# Side-chain changes in a minibinder against 5-formyltetrahydrofolate cyclo-ligase

The target was 5-formyltetrahydrofolate cyclo-ligase from Piscirickettsiaceae.

Target sequence: MNLRNTCRERRNQLSPEQQFHHARQASHLLLRSNWLQRPKRIAVYFSQDGELNTDSLIDALWQRNHQVFLPVLKTLRGRHMAFAEYTPESVLAPNRFGILEPQIQNQYHLTGQQLDLVLMPLTCFDLQGHRTGMGGGFYDRTFQFKRWQTHRHNRPKLIGWAHECQKVEHIQPEPWDIPLEGLVTEKNLYTF

Starting binder sequence: STEDEIIRASADLQEIQQGRQRVAEELGGEDLEKAEEFVFLTEDAVIVINQLAYLQEKLRRELA

Predicted starting complex, target first:
Amino acid sequence: MNLRNTCRERRNQLSPEQQFHHARQASHLLLRSNWLQRPKRIAVYFSQDGELNTDSLIDALWQRNHQVFLPVLKTLRGRHMAFAEYTPESVLAPNRFGILEPQIQNQYHLTGQQLDLVLMPLTCFDLQGHRTGMGGGFYDRTFQFKRWQTHRHNRPKLIGWAHECQKVEHIQPEPWDIPLEGLVTEKNLYTF
Amino acid sequence: STEDEIIRASADLQEIQQGRQRVAEELGGEDLEKAEEFVFLTEDAVIVINQLAYLQEKLRRELA
Repeated sequence: MNLRNTCRERRNQLSPEQQFHHARQASHLLLRSNWLQRPKRIAVYFSQDGELNTDSLIDALWQRNHQVFLPVLKTLRGRHMAFAEYTPESVLAPNRFGILEPQIQNQYHLTGQQLDLVLMPLTCFDLQGHRTGMGGGFYDRTFQFKRWQTHRHNRPKLIGWAHECQKVEHIQPEPWDIPLEGLVTEKNLYTF
Repeated sequence: STEDEIIRASADLQEIQQGRQRVAEELGGEDLEKAEEFVFLTEDAVIVINQLAYLQEKLRRELA
């Protein structure tokens, strides 16, 4: 059974109206969460392929004085990301994979350790905090330091961003998978 | 403030360097994932070192 295809089919059945409604409701839950009670450094991504939309969330984050970041590729051959601030004035250009990156000088990039919260893209999730990723391993490799980090403040928080229909009963994690610490859907805010 | 940013970045660098030390202590076993992890943490440390250099110069100019 291909779990990724099952979840992708479920979310691809959502109408544009459902997708819009889901993004509004999930944004409401995230913005009211204990994670975002004061200005934070938040990594997001541009949604695609039926993923829960991030556009309106980004606008709302800016209005609440949060700093918003998008991933940028650090090396051509590795899957290591740094993070560039994304503002309404940003100039975007595609990287070698065709993914839009803010064009800012390298000294303004942050490492993953320097973020407060990271929205994690996913295809399926379970309630143990496991997810199936996009197949590239970029987020798992970038945030593998979470395994060694001192635990007192536990930054960044790795939070899934998904439609509820992407929930499955069980995902068998690989040894290198970095688990989610929470997940937001249009129906629920989960903590793991 | 610039000073607050320096304090935060300095703490981030210290944590990254501690991670590098842990991974280096574990590299005796030819684990390719740990070698890659050490390289990624080294790249992270360089990013923050460069940030600190920039912030320290920015602070100096603000105090002039």

All structures and shifts in binding described here were computed, and none was measured.

## 1. Asp12→Val, Arg22→Tyr and Asp44→Gln

In the binder's first helix, Asp12 hydrogen-bonded to target Gln114, and Arg22 to the backbone of target Trp148. In the second, Asp44 bonded to target His80 and Gln113. Where all three changes were made, predicted affinity fell steeply below that of the incumbent, the best design so far. The variant could not be placed reliably. Valine's side chain cannot hydrogen-bond and the other replacements alter reach and charge, so any of these polar links may have suffered.

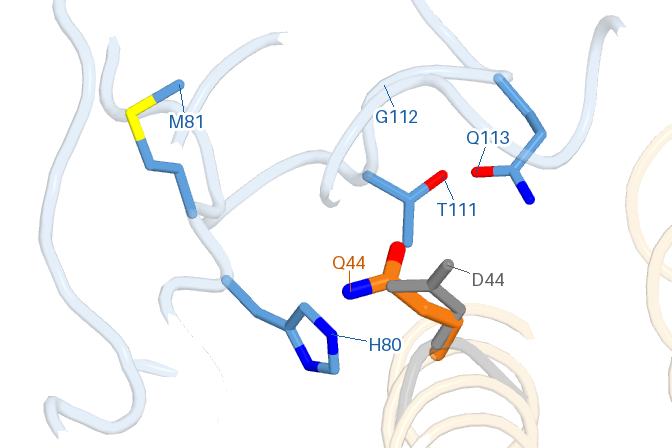
Asp44→Gln near target His80, Thr111 and Gln113, with the old side chain gray, the new one orange and target residues blue. Each close-up shows one of several predicted models, with close polar atoms joined by dashes; a bond that most other predictions lack is treated as absent in the text.

## 2. Glu33→Gln, Glu37→Asp and Asp44→Glu

Glu33, in the binder's loop, grazed target Gln144 and Trp176. On the second helix, Glu37 lay against target Gln144 and bonded to Trp148, while Asp44 engaged target His80 and Gln113. Following these changes, the target was expected to be bound far worse than by the incumbent. No dependable complex emerged. Both helical changes kept the charge but altered the length, which may have displaced hydrogen bonds.

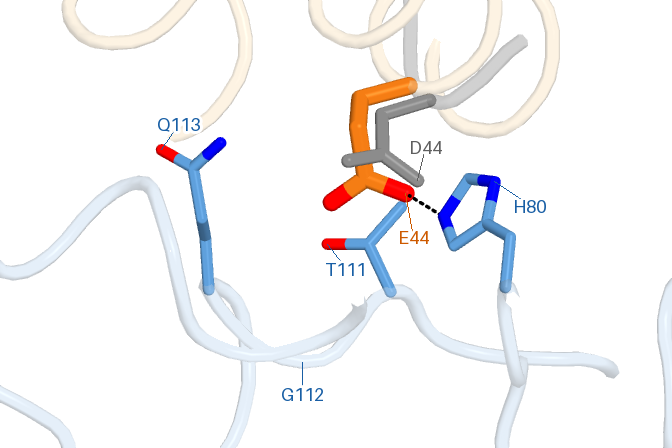
Asp44→Glu beside target His80, Thr111 and Gln113.

## 3. Ile16→Val and Arg22→Lys

On the binder's first helix, Ile16 rested against target Gln113, and Arg22 lay along target Trp148 and bonded to its backbone. The variant was predicted to bind less tightly than the incumbent. Its position was uncertain. Valine offers less nonpolar surface, and lysine lacks arginine's flat guanidinium group, so either change could have loosened the fit.

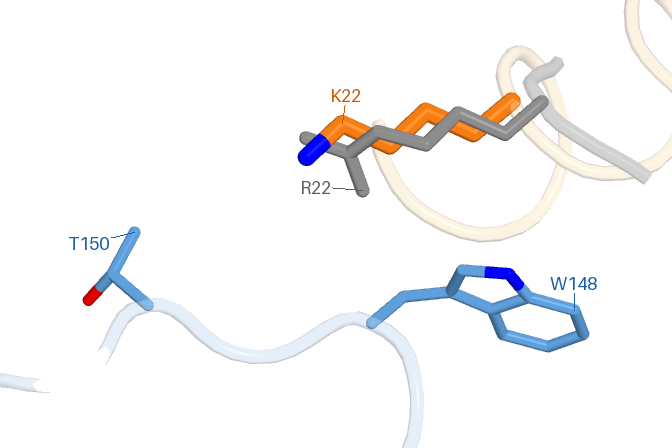
Arg22→Lys beside target Trp148 and Thr150.

## 4. Asp44→Glu and Tyr54→Phe

Both positions lay on the binder's second helix, where Asp44 bonded to target His80 and Gln113, and Tyr54 touched target Gln107 and bonded to Tyr108. Under these changes, modelled binding was much worse, and no trustworthy arrangement was found. The longer acid or the missing hydroxyl could have been responsible. Every variant altering Asp44 had fared badly, though none altered it alone.

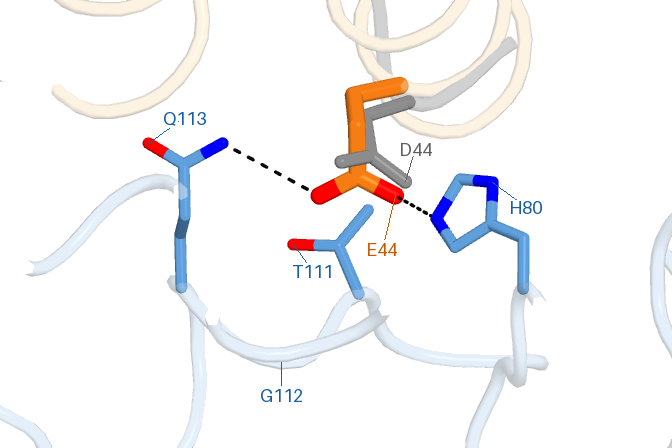
Asp44→Glu with target His80, Thr111, Gly112 and Gln113.

## 5. Ile47→Leu

Ile47, on the binder's second helix, contacted target Lys74 and Thr111. Where leucine replaced it, predicted affinity climbed, and the variant became the incumbent. Leu47 stayed against target Thr111 but exchanged Lys74 for His109. Leucine branches farther from the backbone, which probably suited this patch better, and it is also generally more favorable in a helix.

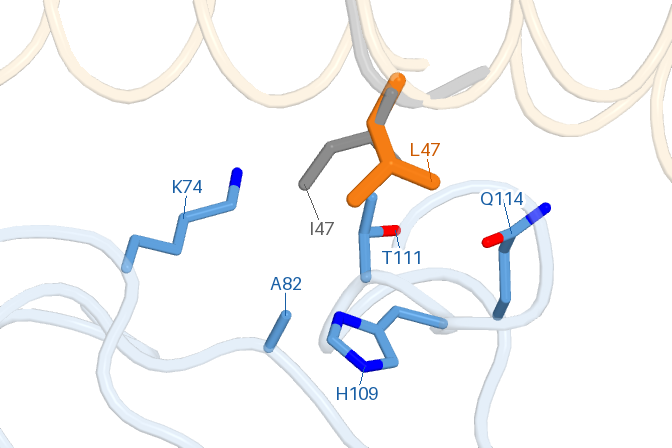
Ile47→Leu among target Lys74, His109 and Thr111.

## 6. Phe40→Asn and Gln56→Arg

On the binder's second helix, Phe40 leaned on target His80 and Arg141, whereas Gln56 had no persistent partner. Following these changes, the target was predicted to be held far more weakly than by the incumbent. The binding mode was unresolved. The pair removed an aromatic ring and added a positive charge, but their effects could not be separated.

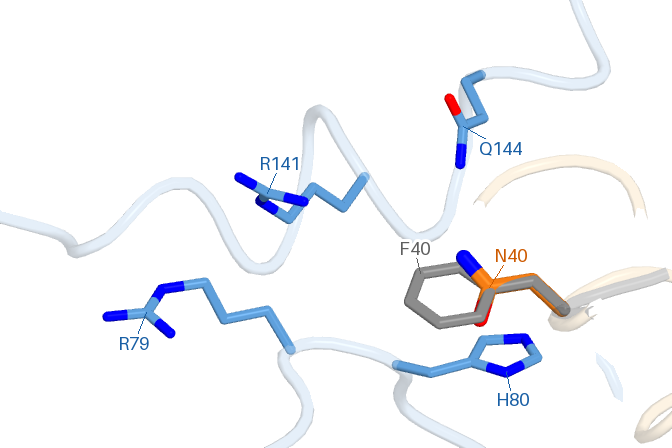
Phe40→Asn, overlaid on the earlier pose, near target His80 and Arg141.

## 7. Glu37→Ile and Phe40→Asn

In the incumbent's second helix, Glu37 touched target Gln144, bonded to Trp148 and formed a salt bridge with Arg147. Binder Phe40 lay against target His80 and Arg141. The resulting complex was computed to be tighter, and both changes were carried forward.

Ile37 contacted target Gln144, Phe145 and Trp148, while Asn40 retained His80. Binder Glu15 lost its hydrogen bond to target Gln149. Nonpolar contact with the aromatic patch plausibly outweighed the lost polar links, although isoleucine was never tested alone. Asn40, which had also appeared in step 6, was evidently tolerable in this setting.

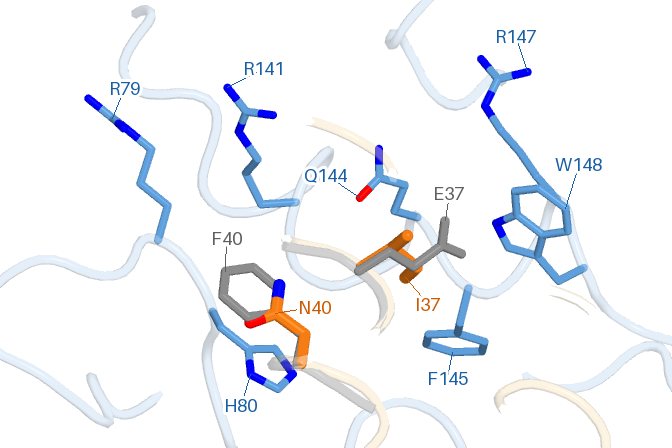
Glu37→Ile and Phe40→Asn near target His80, Arg141, Phe145 and Trp148.

## 8. Arg8→Phe, Asp12→Asn and Glu43→Thr

On the binder's first helix, Arg8 formed a salt bridge with target Asp116, despite the nearby positive charges of Arg41 and Arg155, and Asp12 bonded to target Gln114. On the second, Glu43 paired with target Lys74 and bonded to His80. Under these changes, predicted binding was far worse.

Phe8 lay against target Arg41, Gln114 and Arg155, Asn12 only brushed Gln113 and Gln114, and Thr43 merely touched His80. The lost salt bridges and hydrogen bonds probably outweighed both the relief of repulsion and new links elsewhere, such as binder Glu33 pairing with target Arg141.

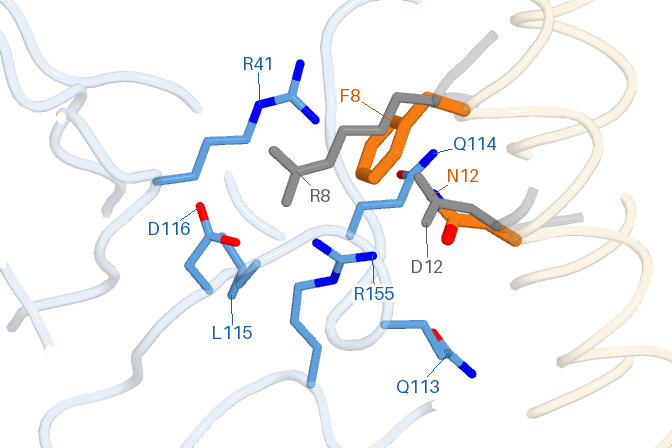
Arg8→Phe and Asp12→Asn near target Arg41, Gln114, Asp116 and Arg155.

## 9. Ile16→Ser and Glu43→Thr

Ile16 of the binder's first helix covered target Gln113, while Glu43 of the second engaged target Lys74 and His80. Where both were replaced, expected affinity dropped sharply, and the variant found no well-defined position. Serine supplies little nonpolar surface and threonine cannot form a salt bridge, so both helices may have lost support.

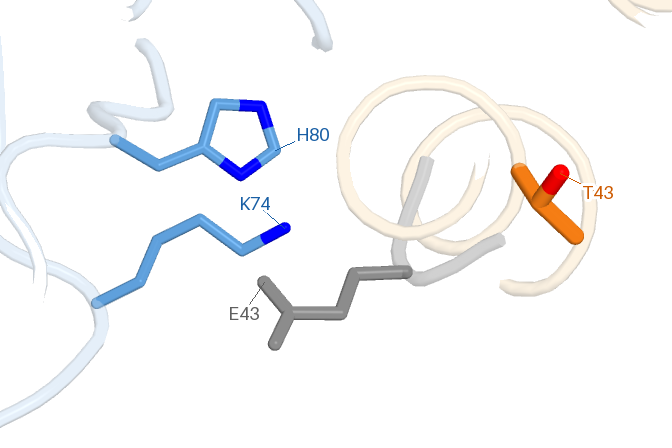
Glu43→Thr, overlaid on the earlier pose, beside target Lys74 and His80.

## 10. Leu32→Pro and Asn50→Glu

Neither Leu32, in the binder's loop, nor Asn50, on its second helix, touched the target consistently. Following these changes, the target was modelled as bound far worse than by the incumbent, with no reliable geometry. The contacts did not explain this, although proline might have distorted the turn between the helices.

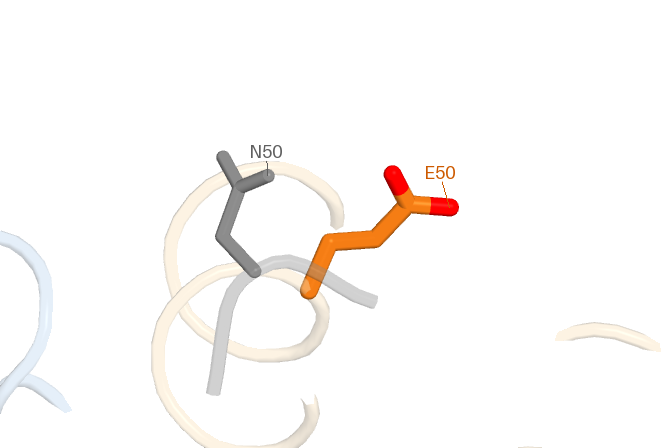
Asn50→Glu, overlaid on the earlier pose, with no target residue near enough to draw.

## 11. Lys34→Ala

Lys34 sat in the binder's loop without a lasting target partner. The alanine variant was predicted to bind much less tightly than the incumbent and could not be positioned with confidence. This single change showed that a residue without direct contacts could matter, perhaps through loop shape or charge.

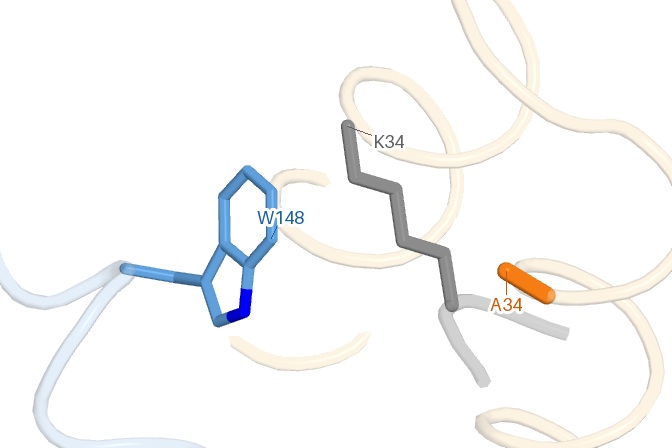
Lys34→Ala, overlaid on the earlier pose, near target Trp148.

## 12. Ile7→Arg, Lys34→Leu and Val39→Ala

The binder's Ile7 (first helix), Lys34 (loop) and Val39 (second helix) all lacked regular contact with the target. Under these changes, computed binding was far worse, and the complex was poorly defined. No lost contact accounted for this, but Lys34 had again been removed.

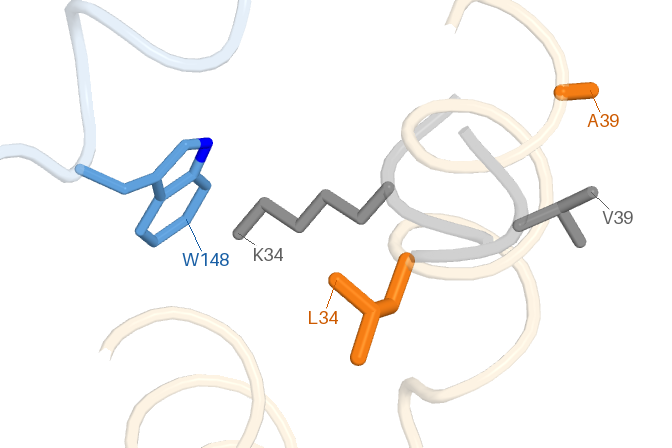
Val39→Ala and Lys34→Leu, overlaid on the earlier pose, with target Trp148.

## 13. Lys34→Leu

This step changed only the binder's loop lysine, which had no stable hold on the target. Where leucine stood in for it, predicted affinity fell heavily, again without a credible placement. This change alone could therefore account for step 12. Since small and large nonpolar replacements both fared badly, lysine's charge or polarity seemed more relevant than bulk.

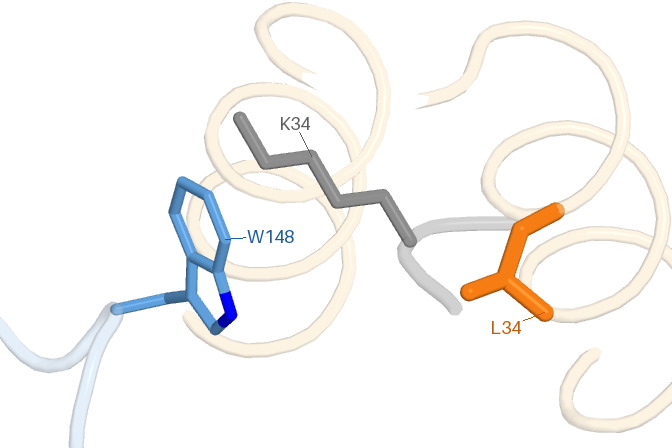
Lys34→Leu, overlaid on the earlier pose, near target Trp148.

## 14. Ile16→Phe and Tyr54→Phe

Ile16, on the binder's first helix, met target Gln113, and Tyr54, on the second, bonded to target Tyr108. Following these changes, the target was expected to be bound far more weakly than by the incumbent. The arrangement remained uncertain. A ring may have crowded position 16, or the hydroxyl at 54, also removed in step 4, may have been needed.

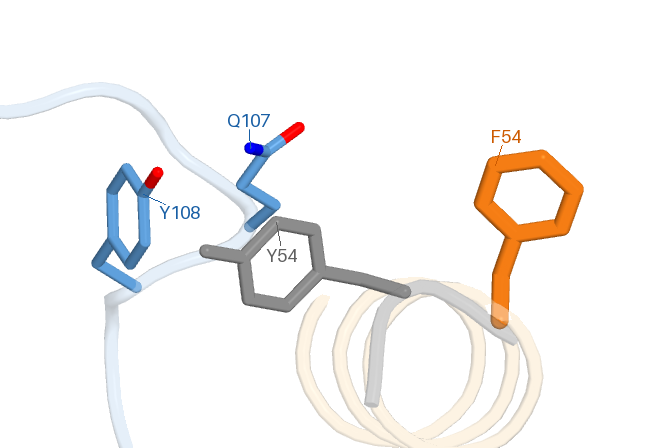
Tyr54→Phe, overlaid on the earlier pose, beside target Gln107 and Tyr108.

## 15. Gln17→Met, Gly19→Ile and Phe38→Tyr

Gln17 and Gly19 of the binder's first helix and Phe38 of its second made no sustained target contact. The complex with this variant was predicted to be tighter, and it became the incumbent.

Ile19 reached target Phe145, while Met17 and Tyr38 remained unengaged. Hydrogen bonds from binder Arg8 to the target Gln114 backbone and from binder Glu43 to target His80 disappeared. Replacing glycine may have filled a gap beside the aromatic patch and steadied the helix, but the gain could be assigned only to the three changes together.

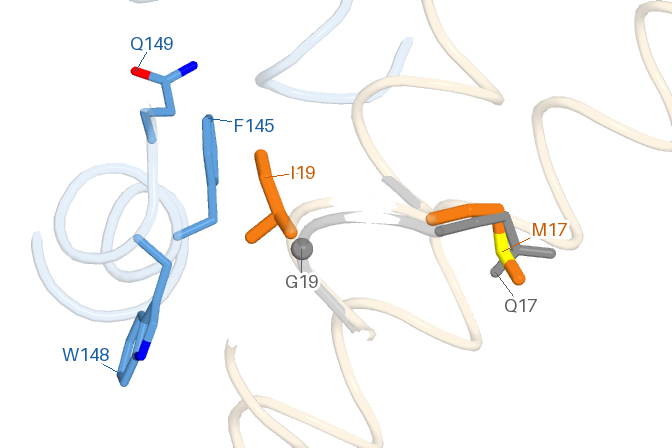
Gly19→Ile and Gln17→Met near target Phe145, Trp148 and Gln149.

## 16. Arg8→Ile, Ile16→Glu and Asn40→Asp

On the binder's first helix, Arg8 paired with target Asp116 and Ile16 rested on target Gln113. On the second, Asn40 bonded to target His80. Under these changes, modelled binding was much worse, and no convincing complex formed. The lost salt bridge, or new negative charge on an already acidic binder, might have been responsible.

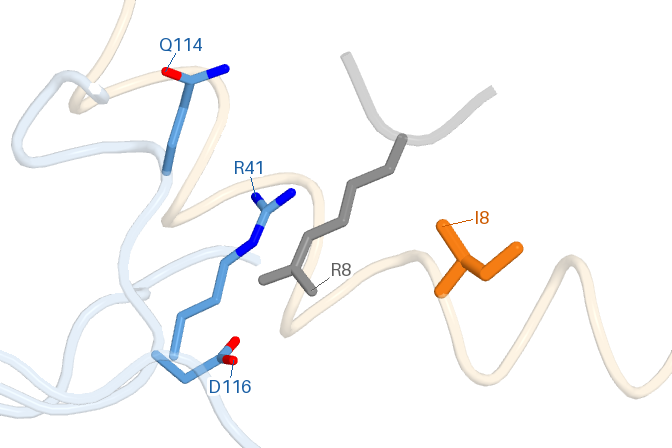
Arg8→Ile, overlaid on the earlier pose, near target Arg41, Gln114 and Asp116.

## 17. Asn40→Tyr

Asn40, on the binder's second helix, touched and hydrogen-bonded to target His80. Where tyrosine replaced it, predicted affinity was roughly preserved, and the incumbent was retained. Tyr40 lay against target His80 without the hydrogen bond, while binder Glu43 regained its own bond to that histidine and binder Glu36 settled against target Arg141. These exchanges may have balanced out.

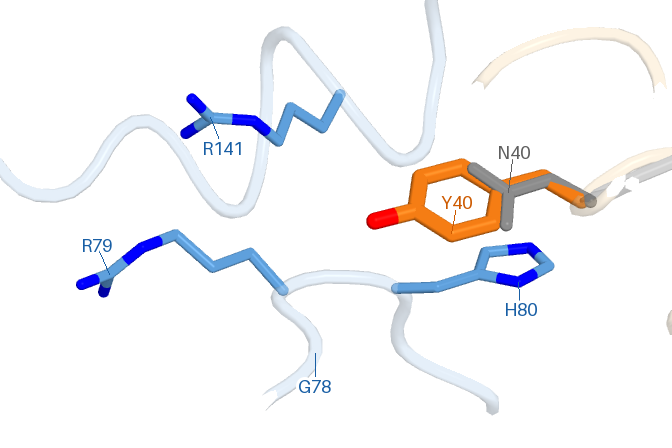
Asn40→Tyr near target Arg79, His80 and Arg141.

## The final design and what the target favored

The best design, from step 15, carried Gln17→Met, Gly19→Ile, Glu37→Ile, Phe38→Tyr, Phe40→Asn and Ile47→Leu. It was predicted to bind far better than the starting design, with a confidently modelled interface.

Final binder sequence: STEDEIIRASADLQEIMQIRQRVAEELGGEDLEKAEIYVNLTEDAVLVINQLAYLQEKLRRELA

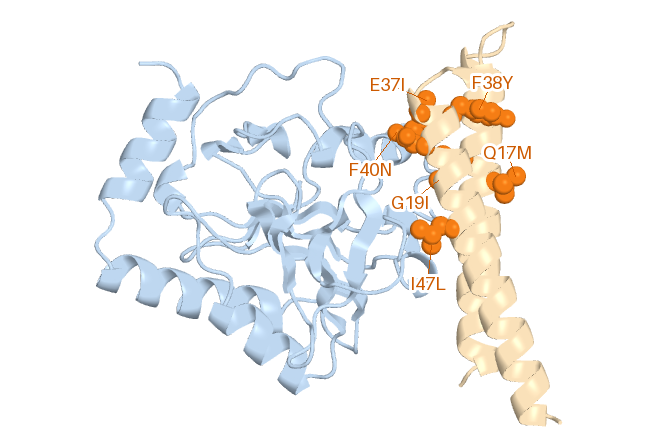
The final complex, with the target pale blue, the binder pale orange and side chains that differ from the start as orange spheres.

The predictions favored nonpolar side chains at two sites. Binder Ile19, Val23 and Ile37 covered the target's Phe145–Trp148 patch, flanked by binder Arg22 and Glu26, which hydrogen-bonded to Trp148. Binder Leu47 lay against target His109 and Thr111, and was the only improvement traced to a single change.

Elsewhere, the predictions favored keeping the polar network. Binder Asp44 engaged target Lys74, His80 and Gln113, while binder Asp12 and Gln51 bonded to target Gln114. Salt bridges joined binder Arg8 to target Asp116 and binder Glu36 to target Arg141. Binder Ile16 on target Gln113 and binder Tyr54 on target Tyr108 extended the interface. Position 40 accepted either asparagine or tyrosine beside target His80.

The clearest thing to avoid was a nonpolar replacement for binder Lys34, despite its lack of direct contacts. Variants altering binder Arg8, Asp12, Ile16, Arg22, Glu43, Asp44 or Tyr54 were also disfavored, even with conservative substitutions, though these were tested only in combination.